Side-chain edits in an antibody Fv directed at a Shewanella DUF4156 protein

The target is a DUF4156 domain-containing protein from Shewanella, possibly a single domain of it. The site lies mainly on beta strands, with a helix and a loop also contributing.

Target sequence: MLLALVGLSACASNEPVLQSRINEAYDFEVTHCDSFAMVTGMGAGNAPLRAAKESAKTQGESLQGSHIVWLQEDQFDHGNRARVIAIVYKCLQ

Starting antibody Fv: VH: QVQLVQSGAEVKKPGASVKVSCKAFGYTFTSFDMHWVRQAPGQGLEWVGWIIPADGYANYAQKFQGRVTMTRDTSISTAYMELSRLRSDDTAVYYCARELEQAPVPGIWGQGTMVTVSS VL: DIQMTQSPSSVSASVGDRVTIACRASESIQVLLNWYQQRPGKAPQLLIYAAHLLHSGVPSRFSGSGSGTDFTLTINSLQPEDFATYYCQQEYQLHETFGGGTKLEIK

Backbone model:
Amino acid sequence: MLLALVGLSACASNEPVLQSRINEAYDFEVTHCDSFAMVTGMGAGNAPLRAAKESAKTQGESLQGSHIVWLQEDQFDHGNRARVIAIVYKCLQ
Amino acid sequence: QVQLVQSGAEVKKPGASVKVSCKAFGYTFTSFDMHWVRQAPGQGLEWVGWIIPADGYANYAQKFQGRVTMTRDTSISTAYMELSRLRSDDTAVYYCARELEQAPVPGIWGQGTMVTVSS
Amino acid sequence: DIQMTQSPSSVSASVGDRVTIACRASESIQVLLNWYQQRPGKAPQLLIYAAHLLHSGVPSRFSGSGSGTDFTLTINSLQPEDFATYYCQQEYQLHETFGGGTKLEIK
């Protein structure tokens, strides 16, 4: 049915891949947005900082944030672990 | 309902050890980091350390390094803090505190455990 | 570790007053500064995180500001239930530290 096909396309187009991922931003890019949460990402393994940032982005996405701004990045435990702290924004325009 | 319930008050002599427990209710224990904070009578708050319950990694304030051990038993959703070689200035209320979901800071606190160290 | 200095150590004020409490870090902590309230006999409660973000359920008469090394907590219309001790806490380093506290007494 054409309506079902249009509905499937609309559902797919309503969630573009880039917008389904929380966008990294600098603070000057989100001055018009509402900050509403702070998240901490933790990572370990070969690329602990990358893992930490992915964890924080996943948390921001689960809180329905649109943008994330990094505040602090740490490596510890002899470089085997990382922590990042970020502010999560909702930008509705 | 999220709640942290700590073990009861302890009276210890100098040189002994104490192990305080903190049982978690109402959430997935391994999903949130746990802090330990103490407060001597009439004094301010002092951060002791923090544990990641998922894998047991703990990090301690430099002042307590070598005397404190933080552990957990995930099968009973319980965190522990053990402080050894006690001194009279370790007399304090010891709190466990879970991080919040929307602010990774200590925000859900246990009732506190008074530890008294006296000769 | 980063040292957190609060001032004043105590303040007396009347209901309805505007009260400002200061916290200074020994080195820059950006905005990674939290404020707690502790009423007598109770565990601490979070008021503000990231220097200015109000925790859920905290009355709007509380506000925070600052970045770098100098921070303030403001209570714009003091209420009887605001009689408590207030602590700042830095989260910039993995080894967190609290300020020494500011006791707010009602005249």

Numbering is sequential along each chain, not by an antibody scheme. The target's strands present hydrophobic M38, V39, M42, L71, F76 and I85 among polar T40, Q72, R81 and R83; its helix adds Q59 and L63, and its loop D77.

All structures and binding outcomes here are computer predictions, not measurements. Each candidate is ranked against its parent, the best design up to that point.

Candidate 1. With heavy Y57->L, the modelled interaction gets much weaker. The parent's tyrosine, in CDR-H2, lies against target F76, D77 and R81, whereas the leucine variant cannot be placed reliably. A flat ring probably fits this aromatic and charged patch in a way that a branched aliphatic group cannot.

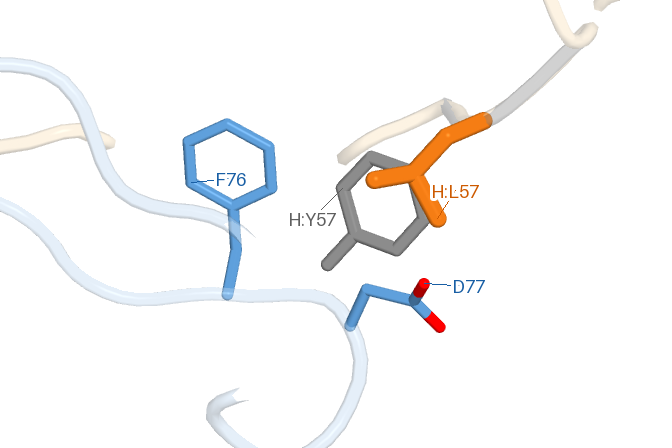
Heavy Y57->L near target F76 and D77, with the parent overlaid on the new pose (old side chain gray, new orange, target residues blue). Only one of the repeated predictions is pictured each time, with dashes for its possible hydrogen bonds; the text counts only contacts that most of the models share.

Candidate 2. Light Q30->S improves the modelled interface and is carried forward. The CDR-L1 glutamine hydrogen-bonds to the backbone of target L71, while serine only grazes that residue. Losing a bond does not explain the gain, though a short side chain may be easier to accommodate here.

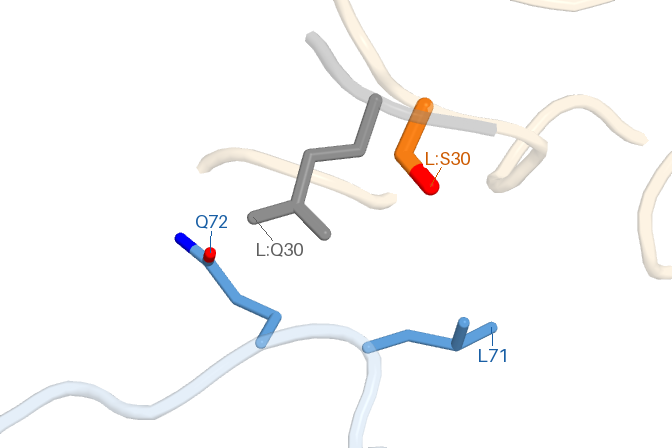
Light Q30->S beside target L71 and Q72.

Candidate 3. Heavy Y57->N makes the modelled interface deteriorate sharply. The tyrosine's packing against target F76, D77 and R81 gives way to an uncertain binding arrangement. Since polar asparagine and nonpolar leucine both fail, the missing feature is probably the large ring.

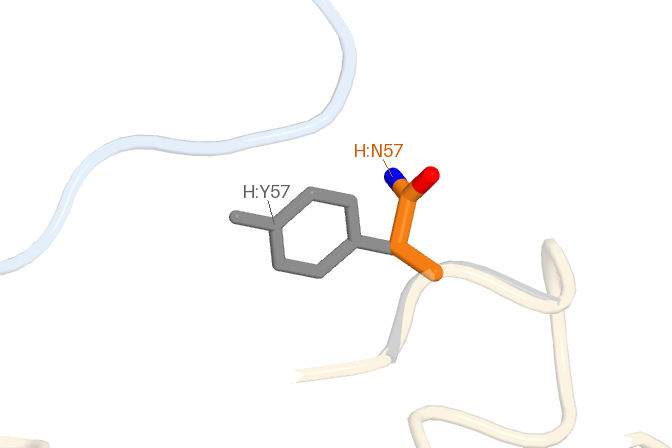
Heavy Y57->N, with the parent overlaid on the new pose and no target residue within drawing range.

Candidate 4. Light L94->I leaves the modelled interaction essentially unchanged, and the parent stays. Both isomers rest on target F76 and R83 from CDR-L3, so the position of the branch seems to matter little.

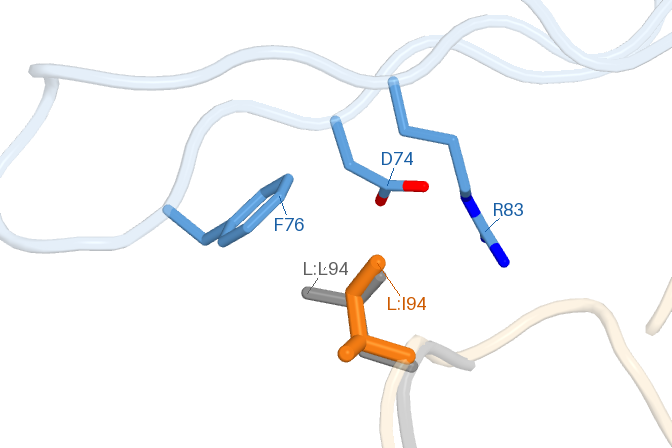
Light L94->I with target D74, F76 and R83.

Candidate 5. After heavy D55->R/E99->H/E101->D, the modelled interaction is far weaker. In the parent, heavy D55 forms a salt bridge with target R81, while the two CDR-H3 glutamates have no lasting target contact. The candidate has no dependable pose. Putting a positive charge opposite target R81 is a plausible cause, but that edit is not tested alone.

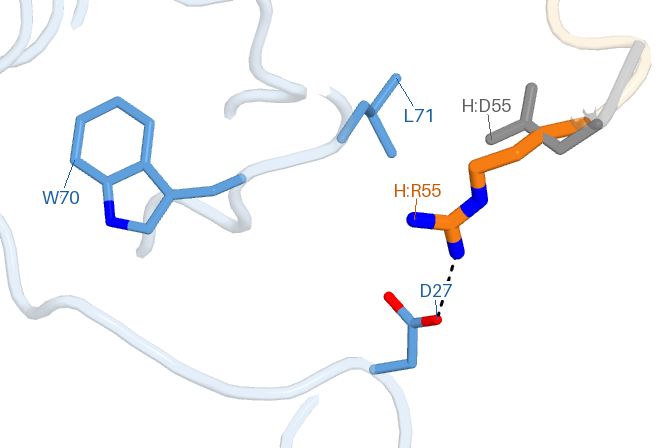
Heavy D55->R with target D27, W70 and L71, the parent overlaid on the new pose.

Candidate 6. Heavy S31->G with light S30->T/N34->E makes no appreciable difference to the modelled interface and is not kept. Heavy position 31 has no stable contact before or after, and light T30 brushes target L71 as serine does. Light E34 just reaches target M38, and light A50 gains packing on that methionine, without net benefit.

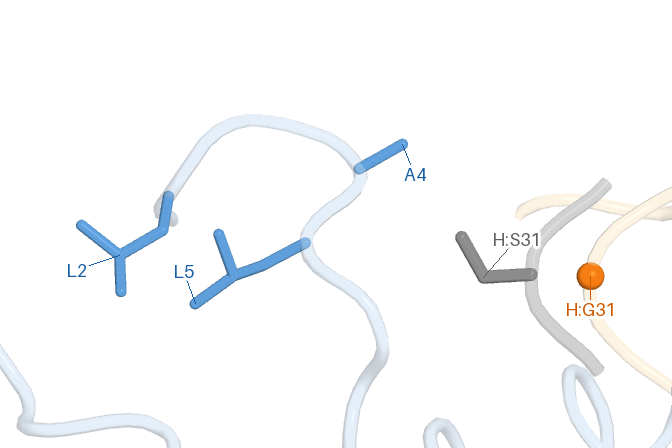
Heavy S31->G with target L2, A4 and L5.

Candidate 7. Heavy I52->L strengthens the modelled interaction, and this candidate becomes the parent. Either residue makes only glancing contact with target M42 and R81 from CDR-H2, and light V31 loses its packing on target L71. These contacts do not account for the improvement.

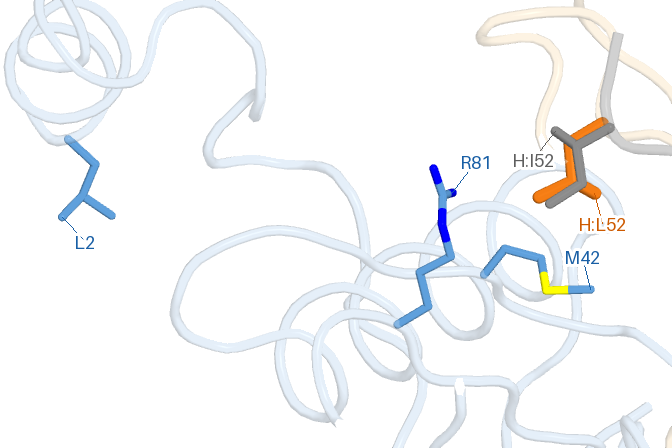
Heavy I52->L near target L2, M42 and R81.

Candidate 8. With heavy Q102->H/V105->T and light L53->F, the modelled interface improves, and all three edits are retained. Heavy Q102, in CDR-H3, lies on target L63 and pairs its backbone with that of target M38. Histidine keeps the leucine contact, pairs with target T40 instead, packs against target V39 and hydrogen-bonds to target Q59. Heavy T105 still skims target M38, and light F53 covers target S35, F36 and A37 as leucine does.

Nearby packing rearranges: heavy A103 meets target M38, heavy P104 trades target M38 and V39 for I85, and heavy L52 replaces heavy W50 on target M42. Histidine, able both to pack and to hydrogen-bond, may help by linking strand and helix, although its share of the gain is not isolated.

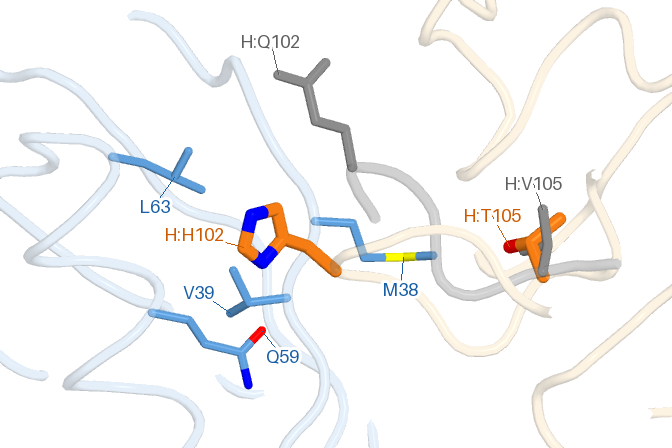
Heavy Q102->H/V105->T with target M38, V39, Q59 and L63, the parent overlaid on the new pose.

Candidate 9. Heavy D33->V with light Q93->S/E96->Y gives a stronger modelled interaction and a new parent. Heavy position 33 stays in marginal contact with target M42, as does light position 93 with target R83. Light E96 has no consistent partner, whereas tyrosine reaches target R83 with a hydrogen bond. That bond may contribute, as may removing acidic groups that form no salt bridge with the target.

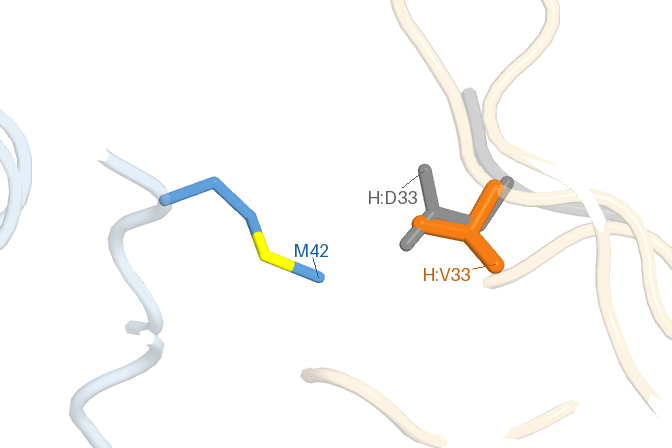
Heavy D33->V beside target M42.

Candidate 10. Under heavy Y57->N/E101->T and light E91->I, the modelled interface deteriorates greatly. Heavy N57 still meets target R81 but gives up target F76 and D77. Heavy position 101 remains at the fringe of target Q59, and light I91 preserves the bond from its backbone to target R83. The missing tyrosine is the likeliest cause, since that edit alone is very damaging in candidate 3.

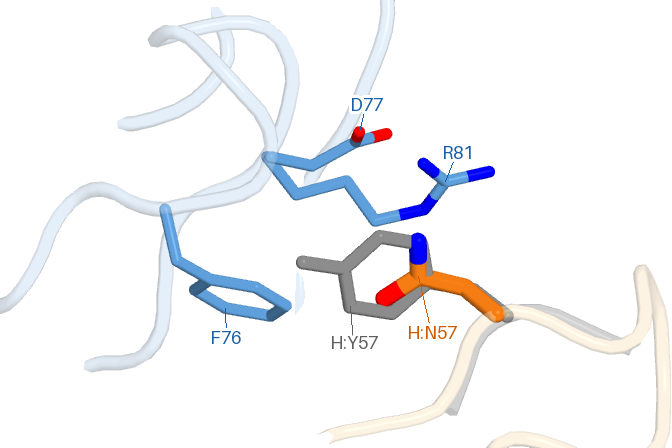
Heavy Y57->N with target F76, D77 and R81.

Candidate 11. With light L94->M, the modelled interaction holds about level, so leucine stays. Methionine keeps the packing against target D74 and F76 but not target R83. Together with candidate 4, this suggests that a medium-sized hydrophobic side chain reaching target F76 is sufficient.

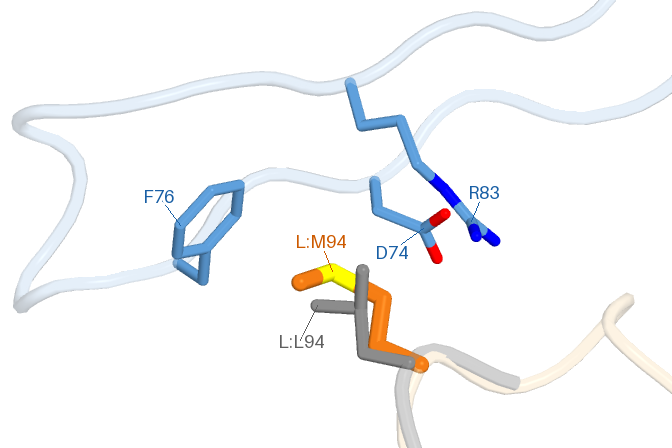
Light L94->M with target D74, F76 and R83.

Candidate 12. Heavy G107->A has little effect on the modelled interface and is not adopted. Neither residue engages the target persistently from this part of CDR-H3, so the added methyl group appears merely tolerated.

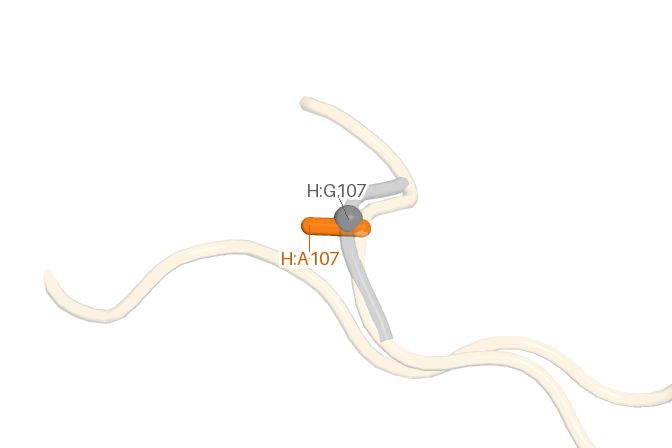
Heavy G107->A, with no target residue near enough to draw.

Candidate 13. Heavy P104->F with light Y49->I/F53->L weakens the modelled interaction severely. In the parent, heavy P104 sits on target T40 and I85, light framework Y49 on target M38, and light F53 on target S35 through A37. No reliable pose emerges after the edits. Replacing a compact, rigid proline may disturb CDR-H3, but the two lost light-chain rings could also matter.

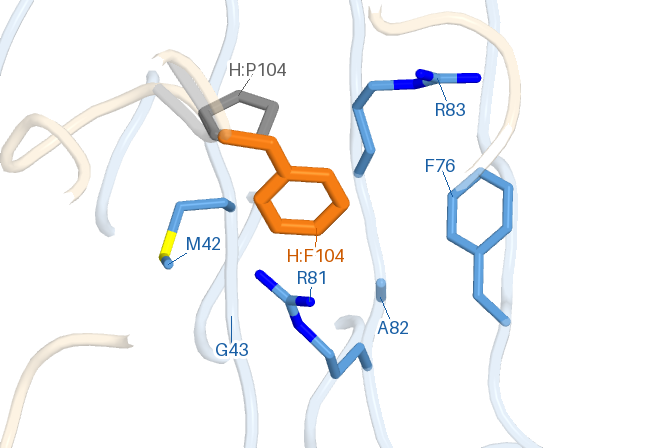
Heavy P104->F with target M42, G43, F76, R81, A82 and R83, the parent overlaid on the new pose.

Candidate 14. Combining heavy A103->I with light S30->W/F53->Y causes a large deterioration in the modelled interface. Heavy I103 still rests on target M38 and light W30 still only grazes target L71, so their bulk finds no new partner. Light Y53 exchanges packing on target S35, F36 and A37 for a hydrogen bond to that serine, and light Y96 loses its bond to target R83. These losses may explain the result, though no single edit can be blamed.

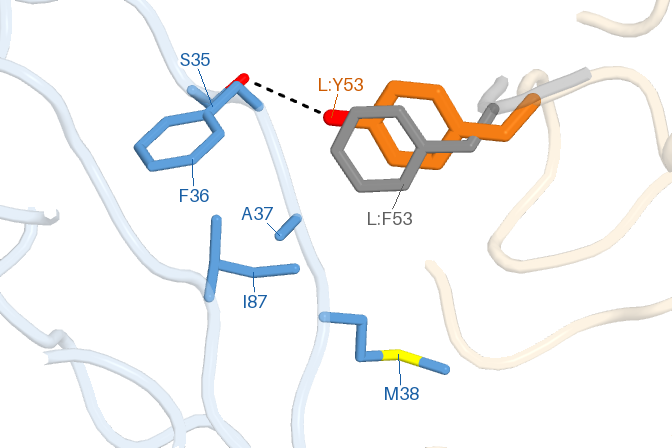
Light F53->Y with target S35, F36, A37, M38 and I87.

Candidate 15. Light L32->V/A50->D/L94->V yields a much weaker modelled interaction. In the parent, light L32 contacts target M38, L71 and I85, light A50 contacts target M38, and light L94 contacts target D74, F76 and R83. The candidate's placement is uncertain. Shortening both leucines and setting a charge beside a methionine could each undermine hydrophobic packing.

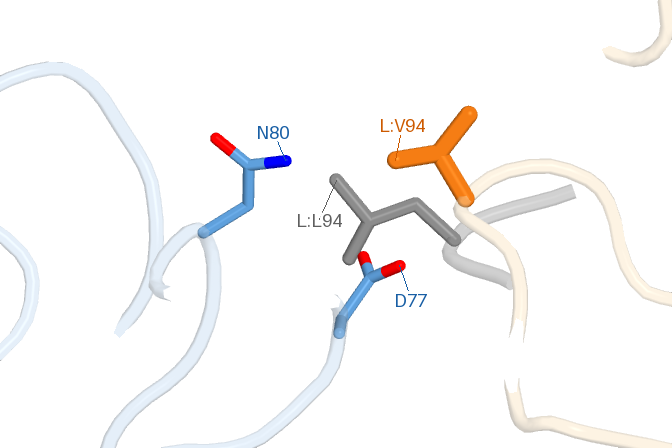
Light L94->V with target D77 and N80, the parent overlaid on the new pose.

Candidate 16. With heavy P104->H and light A50->I/E91->I, the modelled interface deteriorates. The pose shifts, and heavy H104 leaves target I85, packs against target V39 and T40, and hydrogen-bonds to target Q59 and the backbone of target M38 and T40. Heavy H102 moves to target A37 and M38, losing its packing on target V39, backbone pairing with target T40 and bond to target Q59.

Light I50 adds target L71 and I87 to its contacts, light I91 adds target M38 and I85, and light L32 reaches target Q72. The extra packing apparently fails to compensate for displacing CDR-H3.

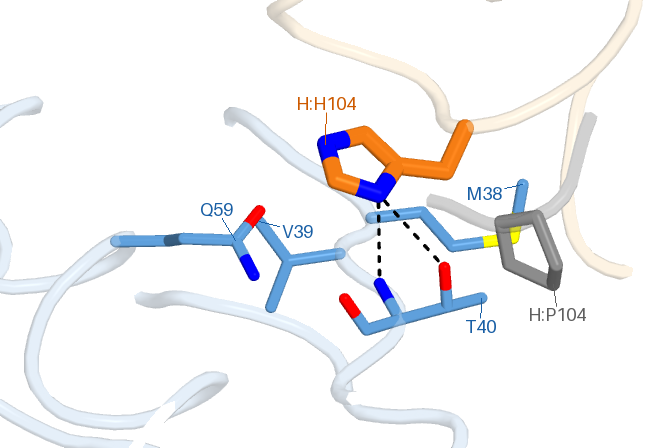
Heavy P104->H with target M38, V39, T40 and Q59, the parent overlaid on the new pose.

Candidate 17. Heavy W50->F/Y57->H/A103->Q leaves the modelled interaction far weaker. The parent's heavy W50 and Y57 both lean on target F76, and heavy A103 on target M38; the candidate adopts no trustworthy pose. Smaller rings may cover target F76 poorly, consistent with the other replacements of heavy Y57, although the longer glutamine may also interfere.

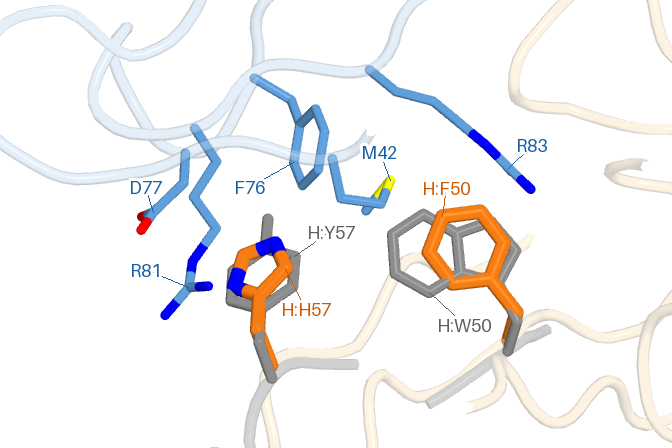
Heavy W50->F/Y57->H with target M42, F76, D77, R81 and R83.

Candidate 18. Light L32->W makes the modelled interface deteriorate steeply. Tryptophan retains leucine's contacts with target M38, L71 and I85 and adds packing and a hydrogen bond at target Q72. Heavy P104 gains target R83, but heavy H102 loses its packing on target V39, backbone pairing with target T40 and bond to target Q59. The bulky ring seems to gain local contact at the expense of CDR-H3.

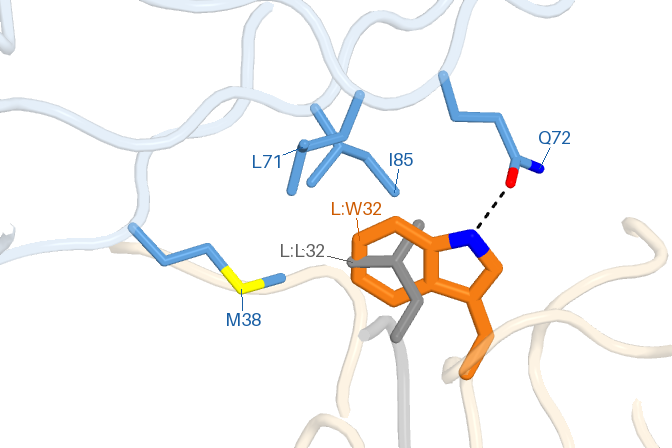
Light L32->W with target M38, L71, Q72 and I85.

Candidate 9 is the best of the series, with a modelled interaction far stronger than the starting design's. It carries heavy D33->V/I52->L/Q102->H/V105->T and light Q30->S/L53->F/Q93->S/E96->Y.

Final sequence: VH: QVQLVQSGAEVKKPGASVKVSCKAFGYTFTSFVMHWVRQAPGQGLEWVGWILPADGYANYAQKFQGRVTMTRDTSISTAYMELSRLRSDDTAVYYCARELEHAPTPGIWGQGTMVTVSS VL: DIQMTQSPSSVSASVGDRVTIACRASESISVLLNWYQQRPGKAPQLLIYAAHFLHSGVPSRFSGSGSGTDFTLTINSLQPEDFATYYCQQEYSLHYTFGGGTKLEIK

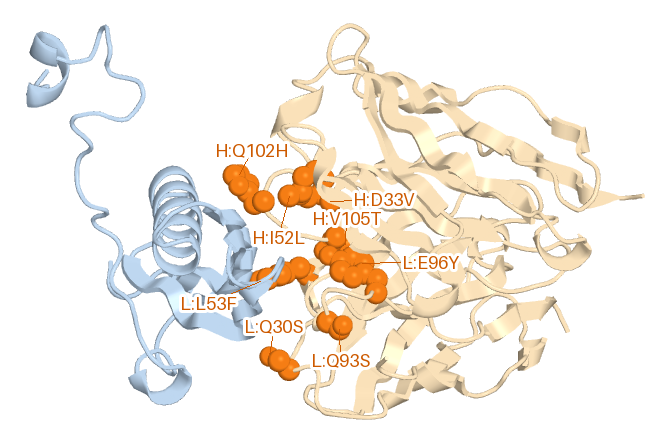
The final complex, with the target pale blue, the binder pale orange and side chains that differ from the start as orange spheres.

The predictions favor a binder that covers target F76 with large aromatics, tyrosine at heavy 57 most clearly and tryptophan at heavy 50, while an acidic heavy 55 faces target R81. In CDR-H3, they favor histidine at heavy 102 linking target T40 and Q59, followed by compact alanine and proline, though this evidence comes from combined edits. Leucine is preferred to isoleucine at heavy 52, for reasons that remain unclear.

On the light chain, they favor a small residue at 30, leucine at 32 against target M38, L71 and I85, and leucine, isoleucine or methionine at 94. Light Y49 and A50 cover target M38, and the backbones of light 91 and 92 bond to target R83. Light F53 over target S35 through A37 and light Y96 at target R83 each belong to a favorable combination.

The predictions argue against shrinking heavy 57 or placing tryptophan at light 32 and, less directly, against a positive charge at heavy 55, an acid at light 50, or bulk at heavy 103 and 104. Added contacts bring no predicted benefit when heavy H102 loses its place between strand and helix.